Researcher: The target is a nucleotidyltransferase domain-containing protein from Actinomycetota, possibly just one domain of it, and the binder is a nanobody.

Target sequence: MVLTTAVNRRELQRYLARVGDRWPIDIAVLGGARVADEQGAPPQRERGPEFIVILVSSSFEGMPWLERVYHAGSLWDGLEMGAPADVHCYTPSEFERKRVTLPRVSQAVEHGIDLLAEAPA

Starting nanobody: QLQLVESGGGLVQPGGSLRLSCEASGFTFNIIHSYWYRQAPGKQRELVAFITRGGVIDYADSVKGRFTISRDNAKNTVYLQMNSLRPEDTAIYYCAKLYRRGPKLKLYWGKGTPVTVSS

Predicted complex (target, then binder):
Amino acid sequence: MVLTTAVNRRELQRYLARVGDRWPIDIAVLGGARVADEQGAPPQRERGPEFIVILVSSSFEGMPWLERVYHAGSLWDGLEMGAPADVHCYTPSEFERKRVTLPRVSQAVEHGIDLLAEAPA
Amino acid sequence: QLQLVESGGGLVQPGGSLRLSCEASGFTFNIIHSYWYRQAPGKQRELVAFITRGGVIDYADSVKGRFTISRDNAKNTVYLQMNSLRPEDTAIYYCAKLYRRGPKLKLYWGKGTPVTVSS
Repeated sequence: MVLTTAVNRRELQRYLARVGDRWPIDIAVLGGARVADEQGAPPQRERGPEFIVILVSSSFEGMPWLERVYHAGSLWDGLEMGAPADVHCYTPSEFERKRVTLPRVSQAVEHGIDLLAEAPA
Repeated sequence: QLQLVESGGGLVQPGGSLRLSCEASGFTFNIIHSYWYRQAPGKQRELVAFITRGGVIDYADSVKGRFTISRDNAKNTVYLQMNSLRPEDTAIYYCAKLYRRGPKLKLYWGKGTPVTVSS
């Protein structure tokens, strides 16, 4: 059993590179229980997914939701990260609606890691 | 630090027009999305329009066809052209920016500019 490990930043950058090879990404955020634990955030009422990935791209326009999630989810390496991810793929307009209406999305955006920023060494 | 300066609000009759401006200064290349929100008395703040860094634009259904968001990158300024104004458009209008700050995204707000539409 692995008791909380540091979030694998090197694999996150590899994941973002694989995703970026398919779609230009406007926003990429990592949230979830593992990220909240690492940041010392207060425990939430229910422990949600260990990782939540929010990807925003205008290239998702016209693409069925299941196709987006299947392809973006297949690029996630759960063995390297230590858990599966709940992957959300939105157009910019969908993101703005979901950011307000879905608590897990709003919490990931507010408290998560911006994957497009430089990672710590 | 990012600074936002709003202007252009005022009193206007129904059917009239106003143009709001939001000038940004500081590390403006870190701005990801720019927004106009509004808040009517007794109501929650609502998104009116946004423009992404890449130029993708969208609007709330209640303002489509009447309002136009635009920007002038040389002036670091985002505009909201409001035409065919109605009394229900009365609100404080806020400029907001989704901004990359270190490892996080943050939402920065202007202080707002009041718009009143009445006969």

Where does the nanobody sit?

Modeller: Its site spans a target helix bearing Pro92, Ser93, Phe95, Glu96 and Arg99, a strand around Ile27, and a loop around Asp114. Numbering is sequential along each chain and follows no antibody scheme. All structures and binding outcomes here are computational estimates, and none has been measured.

Researcher: The starting design is the incumbent, the best so far, on which each step builds. What does Phe50→Leu + Asp58→Gln do?

Modeller: It is inferior by the score, so the incumbent stays. In the binder's CDR2, Phe50 lies against target Pro92, Ser93 and Glu96, while Asp58 hydrogen-bonds to Ser93. The variant has no reliable pose, so its contacts are unknown and neither mutation can be singled out.

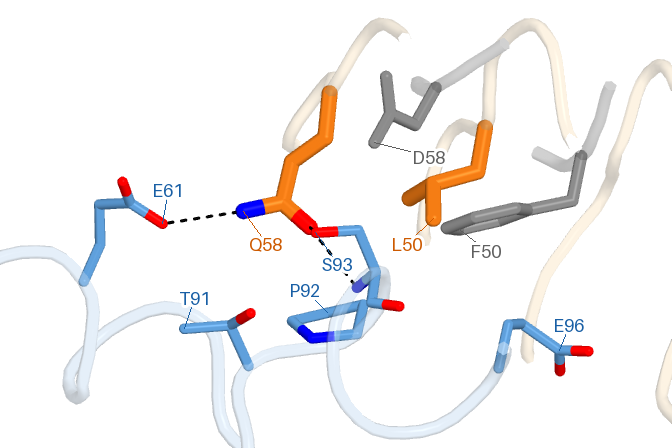
Phe50→Leu + Asp58→Gln near target Pro92, Ser93 and Glu96, with old side chains gray, new ones orange and target residues blue. In every panel, a dashed line is a polar contact in that particular model; the description keeps to bonds found in a majority of the models.

Researcher: What about Val56→Phe + Pro103→Gly?

Modeller: This is a far better predicted binder and becomes the incumbent. CDR2 position 56 still touches target Pro92, and CDR3 position 103 keeps its backbone-to-backbone hydrogen bond with target Asp114. The unchanged contacts leave the gain unexplained. A ring may cover proline better, or glycine may relax the loop, but this step cannot separate the two.

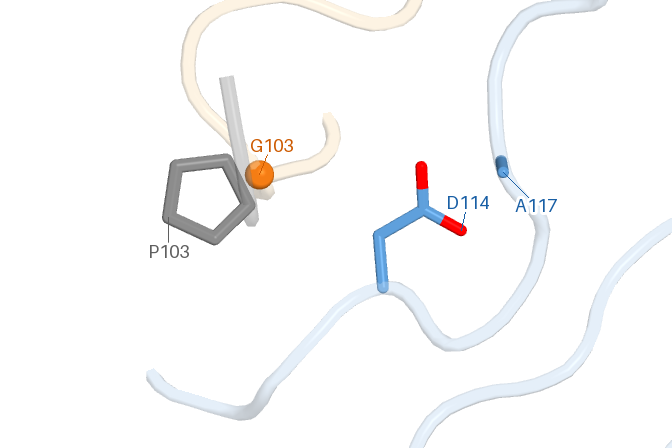
Pro103→Gly beside target Asp114 and Ala117.

Researcher: And Ile32→Val, in CDR1?

Modeller: Superior by the score, and carried forward. Valine keeps isoleucine's contact with target Ile27, and binder Asn30 gains a hydrogen bond to the backbone of target Ala119. Removing one carbon may let the loop settle while preserving a nonpolar contact.

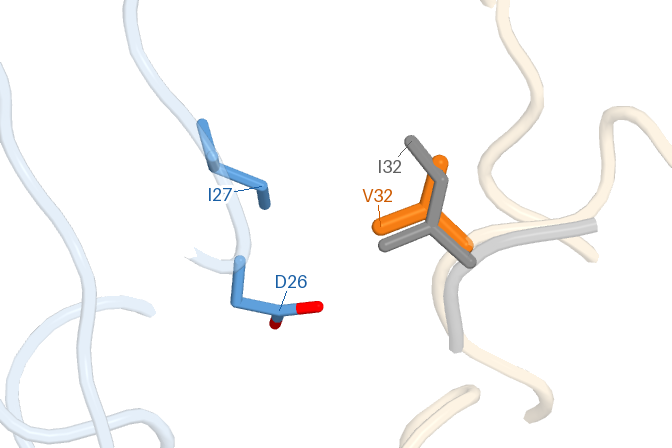
Ile32→Val beside target Asp26 and Ile27.

Researcher: How does Val32→Asn compare?

Modeller: It gives a far poorer predicted binder, so valine stays. Valine rests on target Ile27, whereas the asparagine variant cannot be placed with confidence. A polar amide is probably a poor partner for that hydrocarbon side chain.

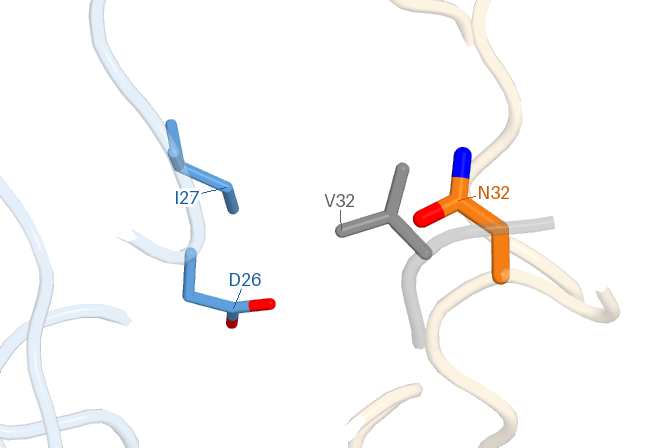
Val32→Asn, laid onto the earlier design's pose, near target Asp26 and Ile27.

Researcher: In CDR3, what happens with Arg100→Lys?

Modeller: By the score it is far inferior, and it is dropped. Arginine forms a salt bridge with target Asp114 and also contacts Leu116 and Glu118. Lysine still touches Asp114 and Leu116 and bonds to the latter's backbone, but the salt bridge goes, as does binder Asn30's hydrogen bond. Positive charge alone seems insufficient without arginine's reach and broad, flat tip.

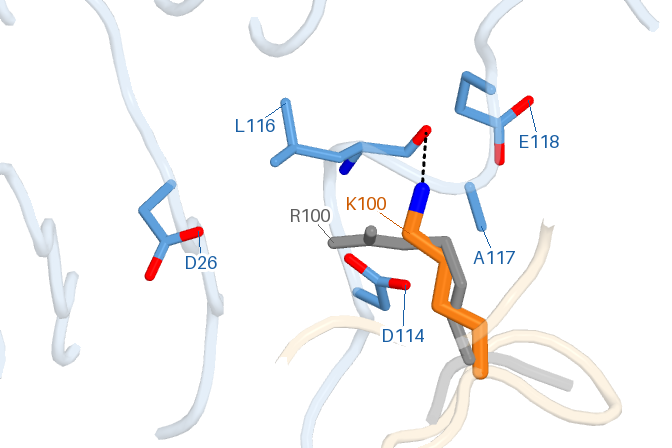
Arg100→Lys among target Asp114, Leu116 and Glu118.

Researcher: And Arg100→Asn + Gly103→Lys?

Modeller: That is a much poorer predicted binder, and neither mutation stays. Asn100 offers target Asp114 only a neutral hydrogen bond. Lys103 keeps the backbone bond to Asp114 and adds a salt bridge to target Glu118, while binder Thr52 and Arg53 reach target Asp26. These additions apparently cannot replace what is lost, though either mutation could contribute.

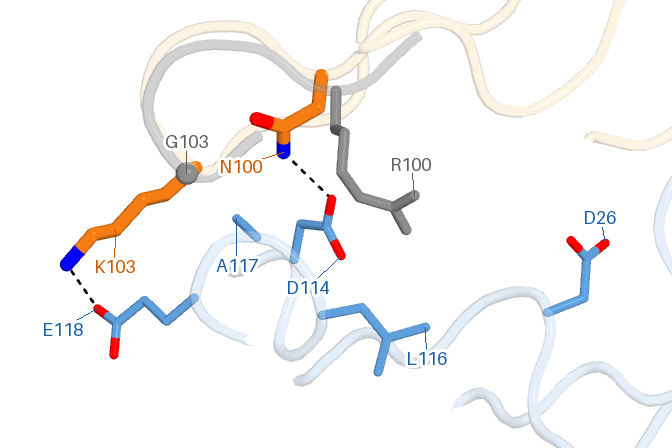
Arg100→Asn + Gly103→Lys near target Asp26, Asp114 and Glu118.

Researcher: What does Phe50→Thr give?

Modeller: A design far inferior by the score, so it is set aside. Threonine hydrogen-bonds to target Ser93 but gives up the ring's packing across Pro92, Ser93 and Glu96. Binder His33 also leaves target Phe95 and Glu96 for Pro92, suggesting that a small residue here disturbs its neighbours.

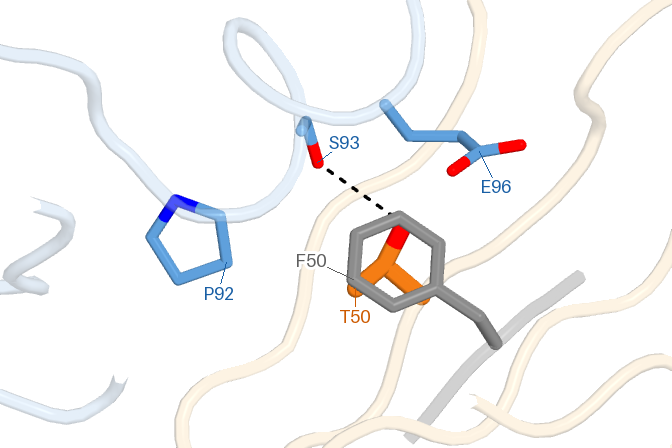
Phe50→Thr facing target Pro92, Ser93 and Glu96.

Researcher: And Phe50→Ile?

Modeller: Also a far poorer predicted binder, so the incumbent holds. Of the ring's three target partners, isoleucine reaches only Pro92, and binder His33 shifts in the same way. Being hydrophobic is apparently not enough without the right shape.

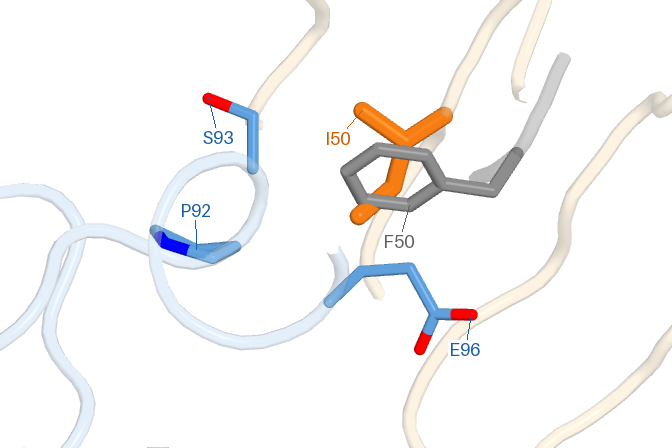
Phe50→Ile facing target Pro92, Ser93 and Glu96.

Researcher: How does Asn30→Leu + Phe56→Leu fare?

Modeller: The pair is inferior by the score and is not kept. Leu30 has no side-chain group to bond with the backbone of target Ala119 and makes no lasting contact. Phe56 spans target Ser58 and Pro92 in the incumbent, while Leu56 touches only Pro92. Either loss could matter.

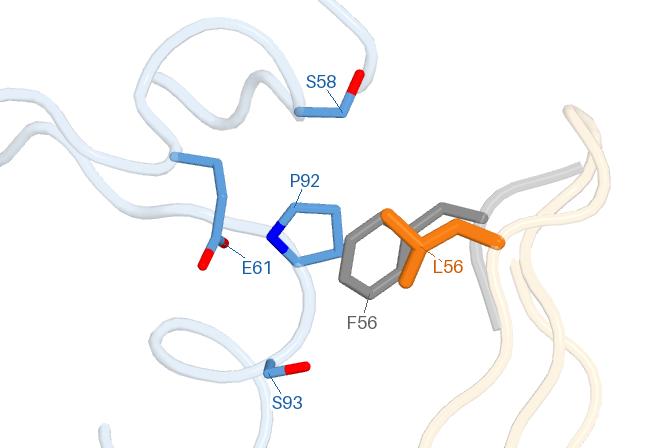
Phe56→Leu near target Ser58 and Pro92.

Researcher: What about Leu98→Pro, in CDR3?

Modeller: It makes a far poorer predicted binder, so leucine remains. Leu98 only grazes target Ile27 and Phe95, yet the variant has no dependable pose. Proline removes a backbone hydrogen-bond donor and restricts the chain, so it may distort the base of CDR3.

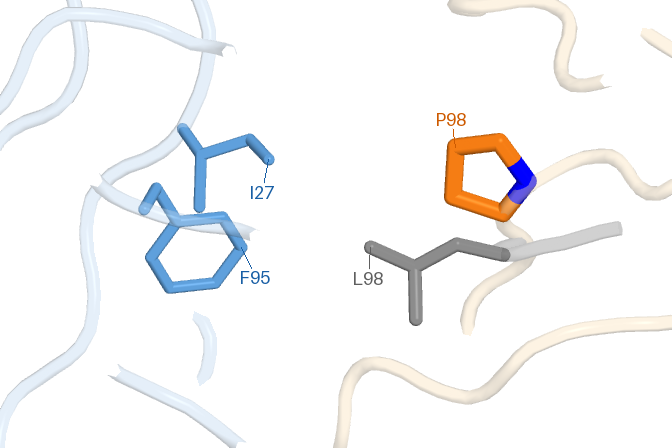
Leu98→Pro near target Ile27 and Phe95.

Researcher: And Phe56→Ile + Lys104→Arg?

Modeller: Far inferior by the score, and both are dropped. Ile56 touches target Ser58 but loses Pro92. In CDR3, Arg104 retains lysine's bond to the backbone of target His111 and adds packing there. Elsewhere, contacts with target Glu118 and Ala119 are lost. Leaving Pro92 is a plausible cause, but the mutations are not separated.

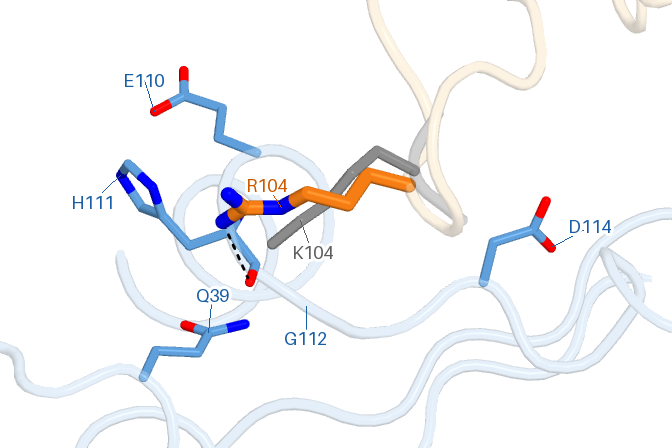
Lys104→Arg near target Gln39, His111 and Gly112.

Researcher: What does Phe56→Val do alone?

Modeller: Restoring the starting residue yields a poorer predicted binder, so Phe56 stays. Valine keeps target Pro92 but misses Ser58, and the same contacts with Glu118 and Ala119 disappear. This isolates a benefit of the ring, probably its wider reach, and suggests it contributed to the earlier paired gain.

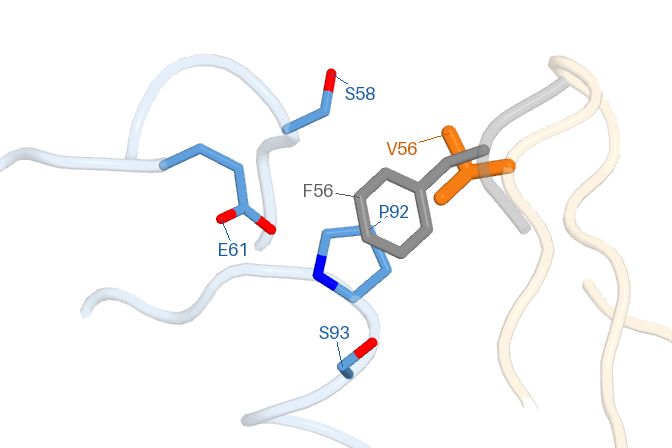
Phe56→Val near target Ser58 and Pro92.

Researcher: How about Phe50→Met?

Modeller: It is inferior by the score, though less so than threonine or isoleucine, and is not adopted. Methionine covers target Pro92 and Ser93 but misses Glu96, and binder His33 again loses target Phe95 and Glu96. A long, flexible chain seems to replace only part of the ring's surface.

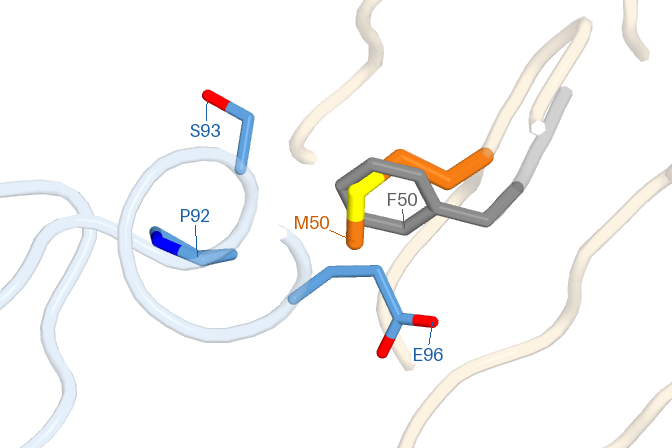
Phe50→Met facing target Pro92, Ser93 and Glu96.

Researcher: In CDR1, what comes of Phe29→Ser?

Modeller: A better predicted binder, which becomes the incumbent. Both residues merely brush target Ala119, so direct contacts do not explain it. Binder Arg100 gains a hydrogen bond to the backbone of target Asp26, hinting at an indirect effect.

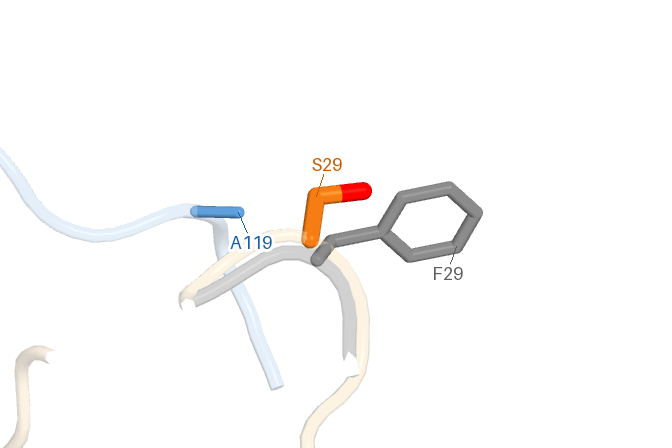
Phe29→Ser beside target Ala119.

Researcher: And Phe56→Thr + Arg101→Glu?

Modeller: This step is inferior by the score and is discarded. Thr56 keeps target Pro92 but loses Ser58. In CDR3, Arg101 skims target Glu118, whereas Glu101 has no steady contact, and binder Asn30 and Arg100 lose Glu118 too. Charge repulsion, the missing ring or both may be responsible.

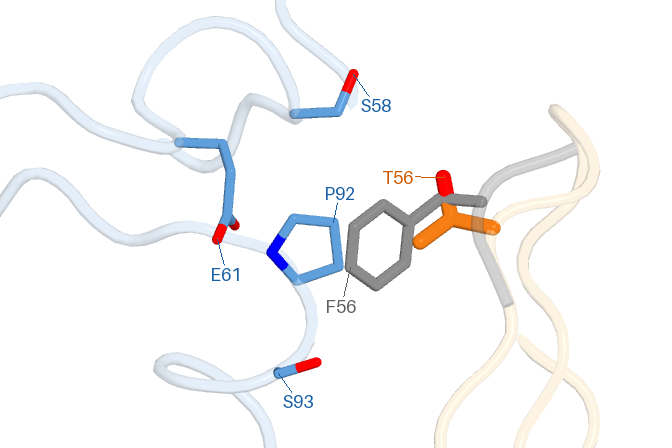
Phe56→Thr near target Ser58 and Pro92.

Researcher: What about Phe56→Tyr + Leu107→Gln?

Modeller: It is superior by the score, and both mutations are carried forward. Tyrosine keeps the packing on target Ser58 and Pro92, extends it to Ser93, and hydrogen-bonds to Glu61 and Ser93. In CDR3, Gln107 bonds to target Arg99, which leucine hardly reaches. Binder His33 gains a bond to target Asp26, while binder Asn30 and Tyr37 lose theirs to Ala119 and Arg99. Both new side chains find polar partners, so neither takes sole credit.

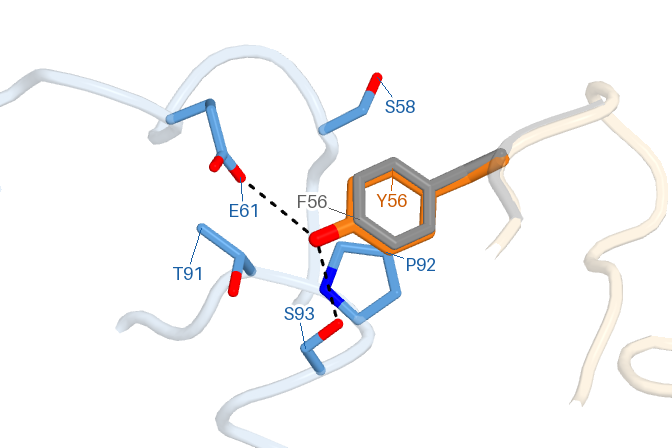
Phe56→Tyr among target Ser58, Glu61, Pro92 and Ser93.

Researcher: How does His33→Met + Tyr35→Asn fare in CDR1?

Modeller: The result is a far poorer predicted binder, so the incumbent stands. His33 bonds to target Asp26 and Glu96 and lies against Ile27 and Phe95, while methionine only touches Glu96. Asn35 keeps tyrosine's bond to target Glu96 but loses the packing there and the bond to Arg99. Together, the two polar rings seem to supply a network their replacements cannot.

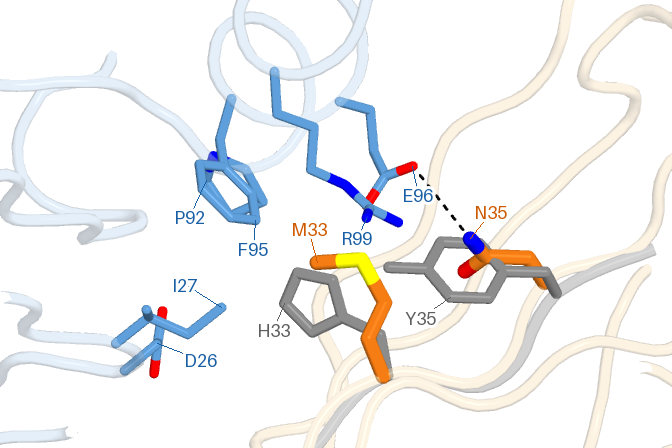
His33→Met + Tyr35→Asn near target Asp26, Ile27, Phe95, Glu96 and Arg99.

Researcher: And Tyr56→Glu?

Modeller: Inferior by the score, so tyrosine stays. Glutamate touches and hydrogen-bonds to target Ser58 but gives up Glu61, Pro92 and Ser93. Binder Asn30 regains its bond to target Ala119, apparently without compensating. Losing the ring probably matters, and a negative charge near Glu61 may add to the cost.

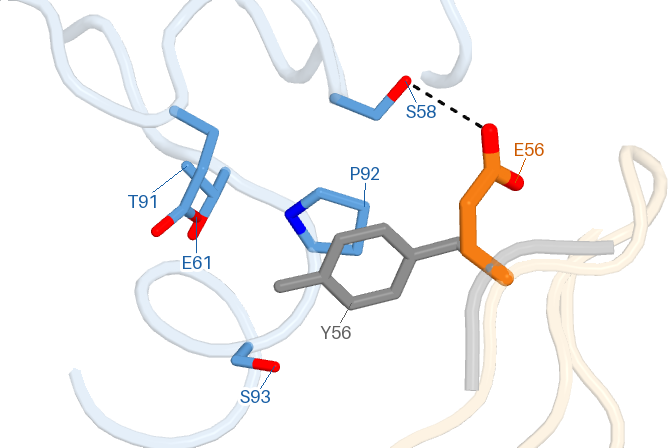
Tyr56→Glu among target Ser58, Glu61, Pro92 and Ser93.

Researcher: Which design is best overall?

Modeller: The one carrying Phe29→Ser + Ile32→Val + Val56→Tyr + Pro103→Gly + Leu107→Gln. It is a far better predicted binder than the start, with a confidently modelled interface.

Its sequence: QLQLVESGGGLVQPGGSLRLSCEASGFTSNIVHSYWYRQAPGKQRELVAFITRGGYIDYADSVKGRFTISRDNAKNTVYLQMNSLRPEDTAIYYCAKLYRRGGKLKQYWGKGTPVTVSS

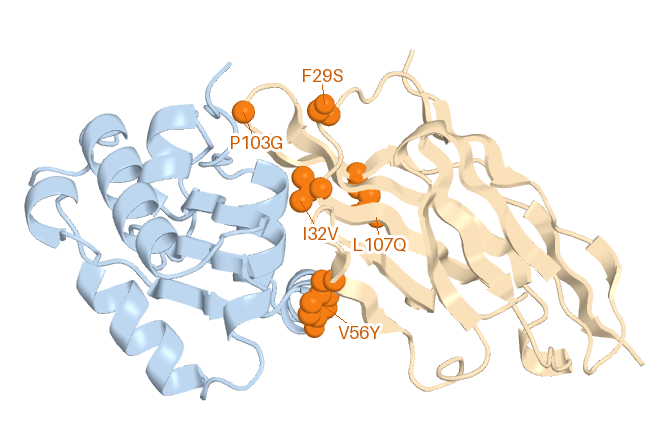
The final complex, with the target pale blue, the binder pale orange and side chains that differ from the start as orange spheres.

Researcher: What does this target want from a binder?

Modeller: The predictions favor aromatic rings over the target helix at Pro92 and Ser93: phenylalanine at binder position 50, and tyrosine or phenylalanine at 56. They favor Arg100 for its salt bridge to target Asp114, and a small nonpolar Val32 against target Ile27. Binder His33 and Tyr35, assessed only together, combine packing with hydrogen bonds around target Glu96. Ser29 is preferred to phenylalanine for unclear reasons, while support for Gly103 and Gln107 comes only from paired mutations.

The predictions argue against non-aromatic replacements at binder positions 50 and 56, asparagine at 32, proline at 98, and even the conservative lysine at 100. Added polar contacts look most useful when the ring packing and the arginine salt bridge remain intact.